The target was the delta subunit of ATP synthase from Micrococcales, or possibly one domain of it. The site lay on a largely helical surface, where nonpolar side chains were bordered by charged ones, and the binder was a nanobody of 112 residues.

Target sequence: MRANSQSSTDAARERFEPVLRAAGESADALGTELFAVVDVLDSSAGLRRALTDPSREGQDKAQVMTDVFGGKVSSDSEDLLAGLARARWSTDRDIADAIEVLGTDAVLASAEAAGTLLDVETQIFSVIRLLAANRELRLALSDKSRSIEDRAGLLENVAGGRVASQTGLLLQRALGNRRAPTLTAGLVRLNEAAAARRQQLVATVTAAVPLNQGQRDRLSDILHRAYGRGVQLNVAVDPNVVGGVRIQIGDEVVDATTLSRLDEARRRLAG

Starting nanobody: EVQLVESGGGLVQAGGSLRLSCVASGITLRPDLLAWYRQPPGNERDWVATILGEEKEYADSVKGRFTVSRDNAKNTLYLQMNSLEPEDTATYYCWDLLNDIWGQGTLVTVSS

This is the structural model for those sequences.
Amino acid sequence: MRANSQSSTDAARERFEPVLRAAGESADALGTELFAVVDVLDSSAGLRRALTDPSREGQDKAQVMTDVFGGKVSSDSEDLLAGLARARWSTDRDIADAIEVLGTDAVLASAEAAGTLLDVETQIFSVIRLLAANRELRLALSDKSRSIEDRAGLLENVAGGRVASQTGLLLQRALGNRRAPTLTAGLVRLNEAAAARRQQLVATVTAAVPLNQGQRDRLSDILHRAYGRGVQLNVAVDPNVVGGVRIQIGDEVVDATTLSRLDEARRRLAG
Amino acid sequence: EVQLVESGGGLVQAGGSLRLSCVASGITLRPDLLAWYRQPPGNERDWVATILGEEKEYADSVKGRFTVSRDNAKNTLYLQMNSLEPEDTATYYCWDLLNDIWGQGTLVTVSS
């Protein structure tokens, strides 16, 4: 997405977050509304061009959005859409792409409020693994001669049970998705969006001996304070590790001296 | 544009080992999202193994004998095949999960 469109999308996402938090678990209804708007925009190049024409005043474009969708979506969705029409877009498709991102945000915010966001991430990843291993299934789910309804039913049957309602919405959306080159690519994008919303760091910890739970909790707490975010520990045992423990977060190696300095500073402030 | 090239196939006796390579070339590749499939003579392509980020999965028929790995710096996926059986005879394909692109395949023949 070009710089103007990315900036407009980012601004809209920031403005939408308080609305999503206020909607709580019901934010998925906003997501459904926004996906329906995307489907209308995808079917009408003329409407997309009218909403993104740089020669038209932003307020005139916002009025087009309200004329088409007003009374057919909630007031929260209507306000968001009007704001998007006032913004700058590099291409006509970029406004539809932005609304798809915002709809996804809404479904994920619903999962976050319901306490199911990790489940959504895990369940989408499990479907990705299933499709990677089952070529026939992948081809059947990608066969656009079959209705989205039939393909969604097939996917539910092979998912092996109940998924979170938000997972179901996102899987159904991915089956009809025109924005990814393949179904699997669309699912990977959704899985990454769920992970990004969680904003969790992953620390790879190599220790000379196994860490007990108290040690793991203490390390997680130290790293949380150092990095300002939650840290998930992936612990491995290697008796040959120098210094007794090695920690890596992303590309950064955190040595024992750094951890000792953080512990010492914490003790002095407490004392 | 993504292109996958497999190599390392050949003739080996039962119980032997081979290491296959899949070199990915092209632009925005996710080398952590690749898989191995194989096609036995006269049969459909069967899944062998997948790398998905840090996770590795294997078909039951090869579990414990085959190992996938990758070298991100070289954009290369490897399949280490040990304790080969005649039933492992197949053309082995590398598959790009995101772009749905296959390599040309490399033939592995396991003799009794």

All structures and all changes in binding described here were computed, not measured. Residues are numbered sequentially along each chain, without an antibody numbering scheme.

One stretch of the target's site ran from Phe125 to Arg138, and the other from Thr182 to Glu192. In the starting model, the nanobody's CDR2 loop and framework met the first, CDR1 met the second, and CDR3 reached both. Each step made one or more replacements in the template, meaning the best design up to that point, and was judged against it.

## Step 1: W95D

Binding with W95D was predicted to worsen. Trp95 in CDR3 had rested against the target's Ala132 and Arg138. Aspartate formed a salt bridge with Arg138 instead, as did the binder's Asp100. The new charge pairs apparently did not repay the loss of aromatic surface.

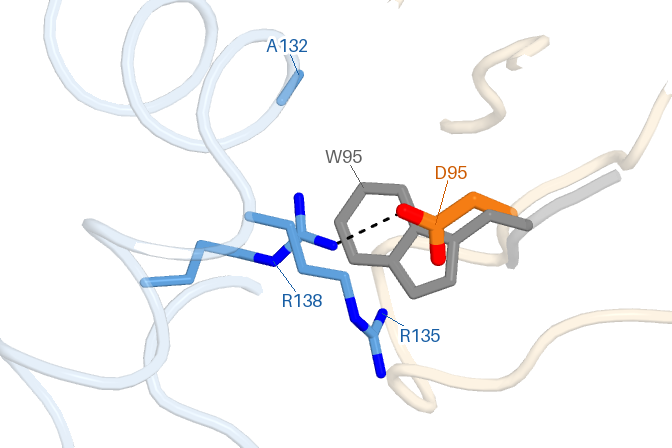
W95D beside target Ala132, Arg135 and Arg138, with the old side chain in gray, the new one in orange and target residues in blue. The close-ups each come from a single predicted structure, whose polar contacts are dashed; the description keeps to bonds found in a majority of the models.

## Step 2: L52V

Predicted affinity for the target was greatly reduced after L52V. Leu52 in CDR2 had nestled among the target's Phe125, Ile128 and Arg129, whereas the variant could not be placed reliably. Valine is shorter and branches nearer the backbone, so it may have lacked the reach for this patch.

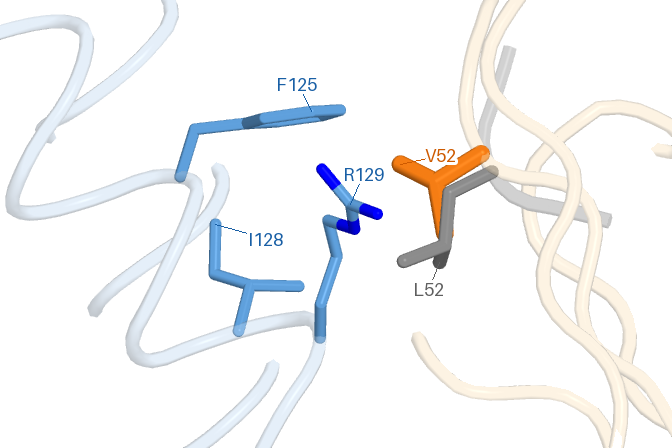
L52V with target Phe125, Ile128 and Arg129.

## Step 3: L33E

Modelled binding after L33E was far worse than that of the template. Leu33 in CDR1 had lain against the target's Val188, and with glutamate no dependable arrangement of the complex emerged. A likely reason was the cost of burying a charge against a nonpolar side chain.

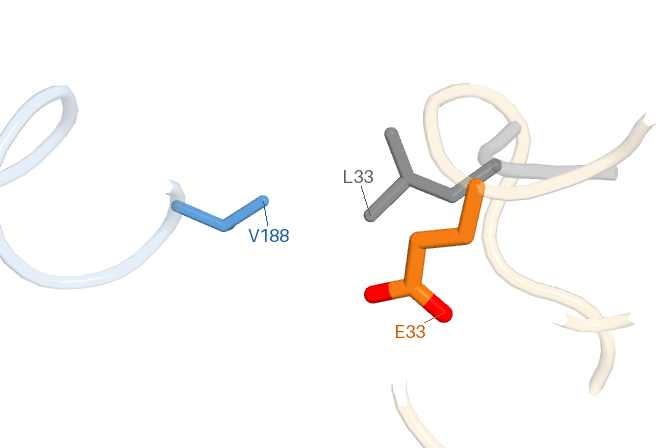
L33E near target Val188, with the variant laid onto the template's pose.

## Step 4: W95F

For W95F, the computed verdict was better binding, and the variant became the template. Phe95 kept the tryptophan's contact with the target's Arg138 but gave up Ala132, while the binder's Asp100 came to touch the target's Thr182. A smaller ring may have fitted more easily while still offering arginine a flat face.

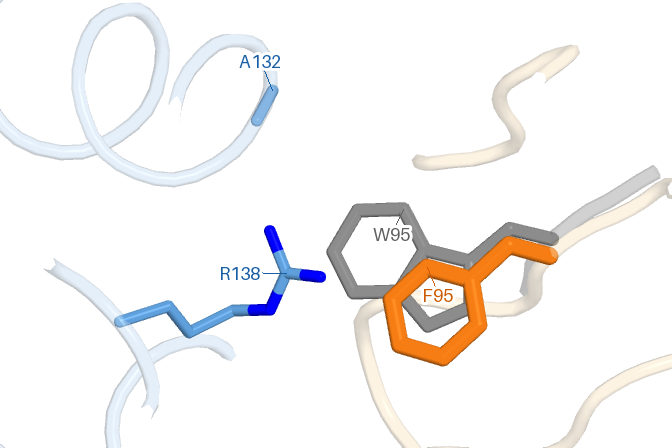
W95F with target Ala132 and Arg138.

## Step 5: E57D/D100E

Variant E57D/D100E was predicted to enhance affinity, and both replacements were carried forward. In CDR2, the shorter Asp57 retained the salt bridge to the target's Arg129 but no longer lay against it, and the binder's Glu55 gained both kinds of contact with that arginine. In CDR3, Glu100 touched the target's Thr182 as aspartate had. Both replacements altered reach without altering charge, and neither could be credited alone.

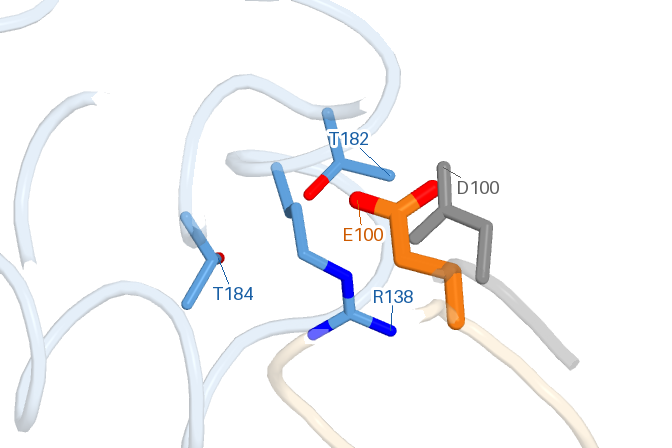
D100E with target Arg138, Thr182 and Thr184.

## Step 6: D57H/F95L

Binding with D57H/F95L was expected to worsen sharply. The pair removed the acid that bridged to the target's Arg129 and the ring that met its Arg138, and the model settled on no convincing complex. Either loss, or both, could have been responsible.

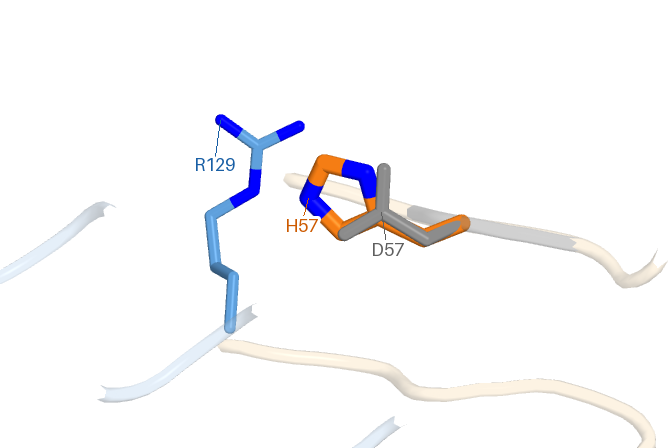
D57H near target Arg129, with the variant superimposed on the template's pose.

## Step 7: L98V

After L98V, computed affinity for the target fell steeply. Leu98 in CDR3 had made a backbone hydrogen bond to the target's Thr182 and had covered its Ala185 and Val188. Valine preserved the bond and the Ala185 contact but fell short of Val188, which suggested that side-chain length mattered here.

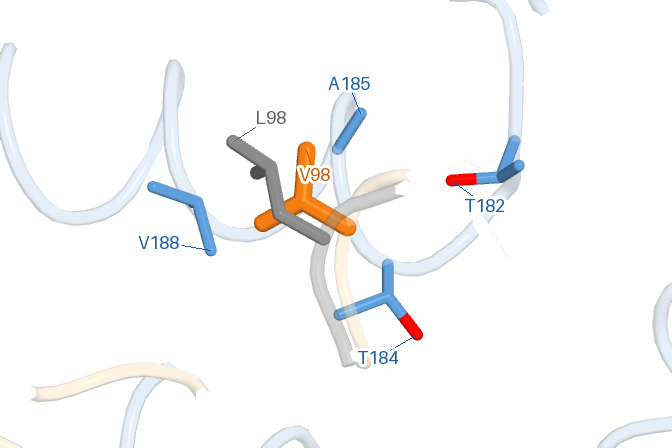
L98V with target Thr182, Thr184, Ala185 and Val188.

## Step 8: T50I

With T50I, predicted binding was much poorer than the template's. Thr50 in CDR2 had touched the target's Ala132, but isoleucine met Phe125 instead, and the nanobody shifted. The binder's Trp47 and Leu52 found new partners, while its Tyr37 lost the target's Arg135 and Arg138, and Leu52 lost the target's Arg129. The larger branched side chain seemed to fit only by disturbing the wider interface.

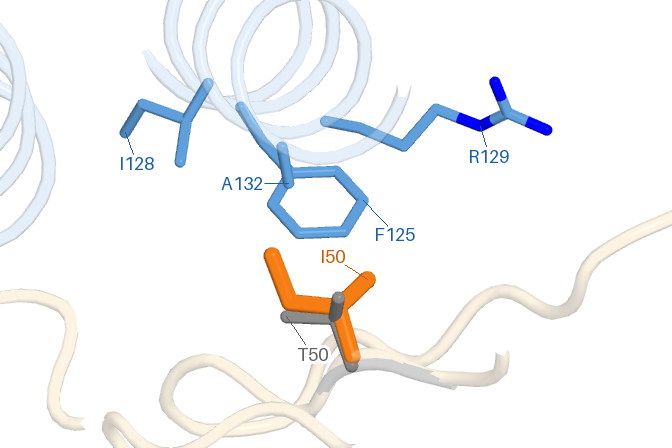
T50I with target Phe125, Ile128, Arg129 and Ala132, the old binder laid onto the new pose.

## Step 9: E100Q

The prediction for E100Q was far weaker binding. The binder's Glu100 had lain against the target's Thr182, and with glutamine the nanobody's position became uncertain. Because the two side chains are similar in size, the result pointed to the negative charge, perhaps through attraction to the target's nearby Arg138.

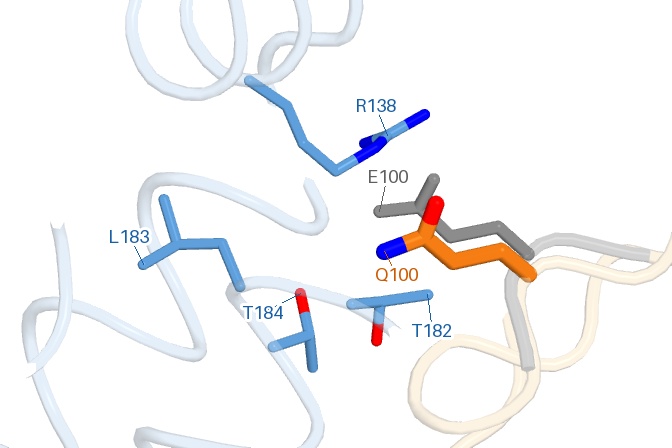
E100Q near target Arg138, Thr182, Leu183 and Thr184, with the variant laid onto the template's pose.

## Step 10: F95H

Variant F95H was modelled as lowering affinity. The binder's His95 formed a hydrogen bond to the target's Arg138 where phenylalanine had pressed against it, and the binder's Glu100 gained close contact with that arginine. As with aspartate, a polar interaction appeared to be a poor substitute for a nonpolar ring.

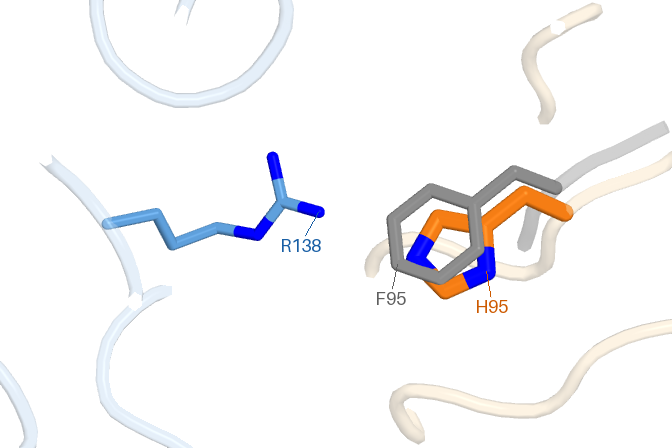
F95H with target Arg138.

## Step 11: F95W

Binding with F95W was predicted to deteriorate greatly. The restored tryptophan still met the target's Arg138, and the binder's Leu97 even gained contact with the target's Thr184, so the contacts did not explain the loss. The direction agreed with step 4, however, and the larger ring may have crowded the site.

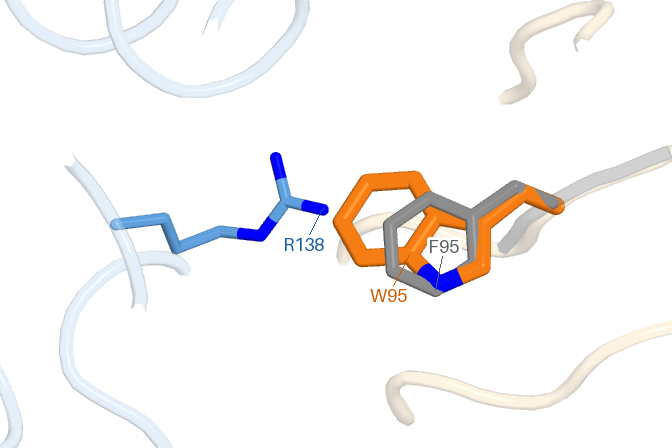
F95W with target Arg138.

## Step 12: R30H/E100D

Expected affinity after R30H/E100D was much reduced. Arg30 in CDR1 had formed a salt bridge with the target's Glu192, whereas histidine found no lasting partner. The binder's Asp100 still touched the target's Thr182, but its Leu52 lost the target's Ile128. The broken bridge was a plausible cause, although its effect could not be separated from that of the shorter acid.

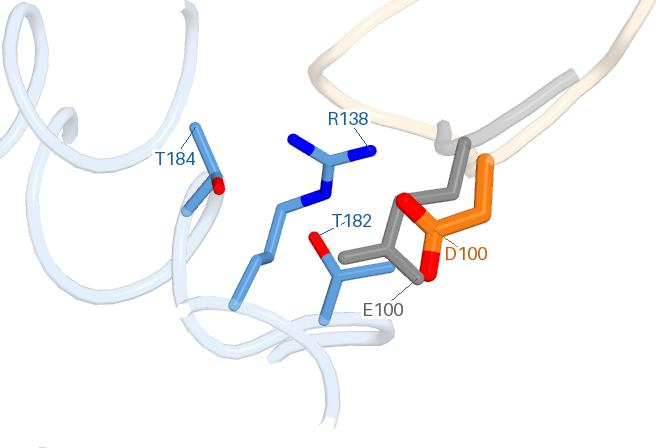
E100D with target Arg138, Thr182 and Thr184.

## Step 13: T50Y

Computed binding after T50Y was better than that of the template, and the variant took its place. The binder's Tyr50 kept contact with the target's Ala132 and extended to Arg129. The binder's Leu52 and Glu100 gained contact with the target's Ala132 and Arg138, respectively.

In exchange, the binder lost the hydrogen bond from Tyr37 to target Arg138, the contact of Glu55 with target Phe125, and the salt bridge from Asp57 to target Arg129. The closer fit around the new ring apparently outweighed these losses.

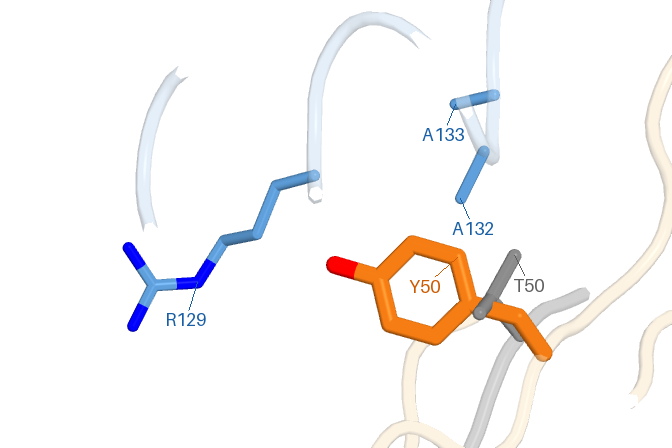
T50Y with target Arg129, Ala132 and Ala133.

## Step 14: L98F

For L98F, the predicted verdict was no clear difference, so leucine stayed. The binder's Phe98 kept the backbone hydrogen bond to the target's Thr182 and covered both Ala185 and Val188. The binder's Glu100 added hydrogen bonding to the target's Thr184, while its Leu52 lost the target's Ile128. Set beside the valine result, this suggested that reaching Val188 mattered more than exact shape.

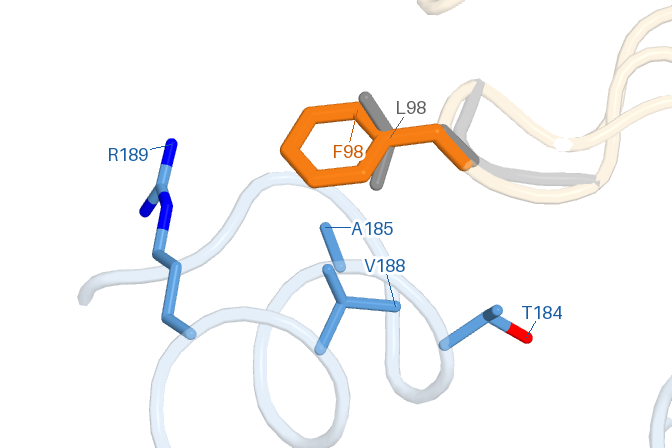
L98F with target Thr184, Ala185, Val188 and Arg189.

## Step 15: Y50F

Variant Y50F was predicted to lower affinity severely. The binder's Phe50 still met the target's Arg129 and Ala132 and added Phe125. The binder's Trp47, Glu55 and Asp57 also gained contacts, but its Tyr37 lost target Arg135, and its Leu52 lost target Arg129 and Ala132. The tyrosine hydroxyl may have helped to orient the ring, although no hydrogen bond from it to the target was seen.

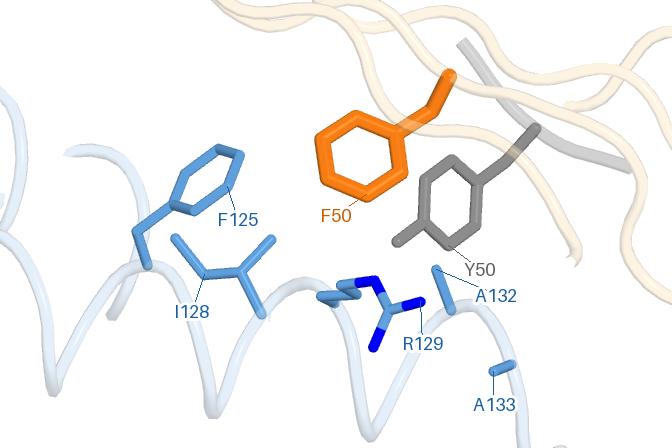
Y50F with target Phe125, Ile128, Arg129, Ala132 and Ala133.

## Step 16: Y50K/L52P

Modelled binding with Y50K/L52P worsened greatly. The binder's Tyr50 and Leu52 had together covered the target's Phe125, Ile128, Arg129 and Ala132, and without them no reliable binding mode was found. Lysine may have been repelled by Arg129, and proline may have distorted CDR2, but the two effects were not separated.

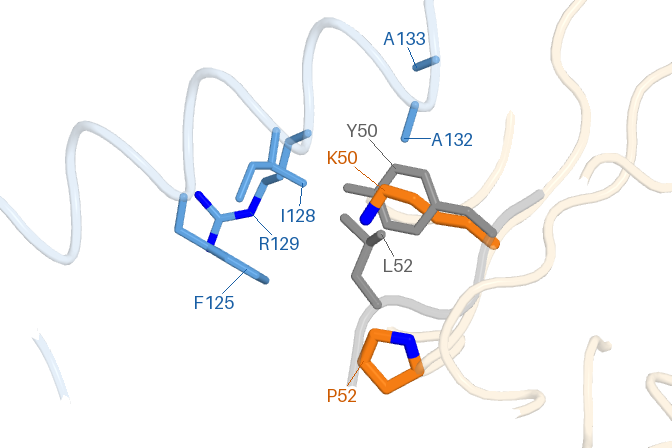
Y50K/L52P near target Phe125, Ile128, Arg129, Ala132 and Ala133, with the variant laid onto the template's pose.

## The resulting design

The best design was the template from step 13, which carried T50Y/E57D/W95F/D100E. It was predicted to bind far better than the starting nanobody, and its interface was modelled with confidence.

Final nanobody: EVQLVESGGGLVQAGGSLRLSCVASGITLRPDLLAWYRQPPGNERDWVAYILGEEKDYADSVKGRFTVSRDNAKNTLYLQMNSLEPEDTATYYCFDLLNEIWGQGTLVTVSS

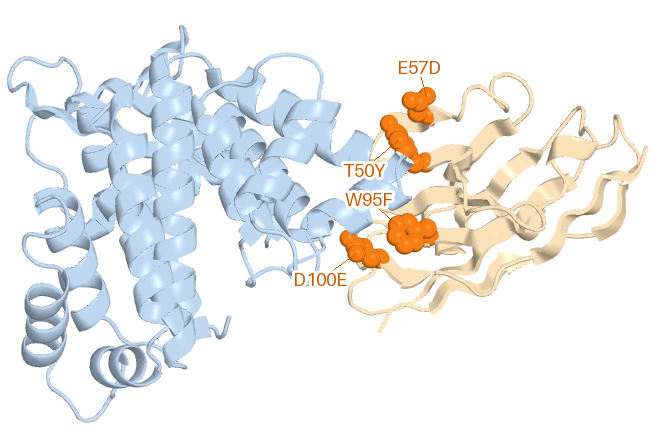
The whole final complex, with the target in pale blue, the binder in pale orange and the side chains that differ from the start as orange spheres.

## What the predictions favored

The predictions favored side chains large enough to cover the target's nonpolar patches. Around the target's Phe125, Ile128, Arg129 and Ala132, this meant leucine at binder position 52 and tyrosine, with its hydroxyl, at 50. Over the target's Val188, it meant leucine at binder position 33 and leucine or phenylalanine at 98. Against the target's Arg138, phenylalanine fared best among the residues tried at binder position 95. The binder's Tyr37, Trp47, Leu97 and Trp102 also lined the interface but were never varied.

Complementary charges accompanied these contacts. In the final model, the binder's Arg30, Glu55 and Glu100 formed salt bridges with the target's Glu192, Arg129 and Arg138, respectively. The case for charge was clearest at position 100, since Arg30 was replaced only as part of a pair and Glu55 not at all.

In the binder, the predictions argued against shortening Leu52 or Leu98 to valine, placing an acid at 33, neutralizing Glu100, putting isoleucine or phenylalanine at 50, and making position 95 polar or bulkier. A new salt bridge or hydrogen bond did not by itself improve predicted binding, particularly where it displaced a well-fitted nonpolar contact.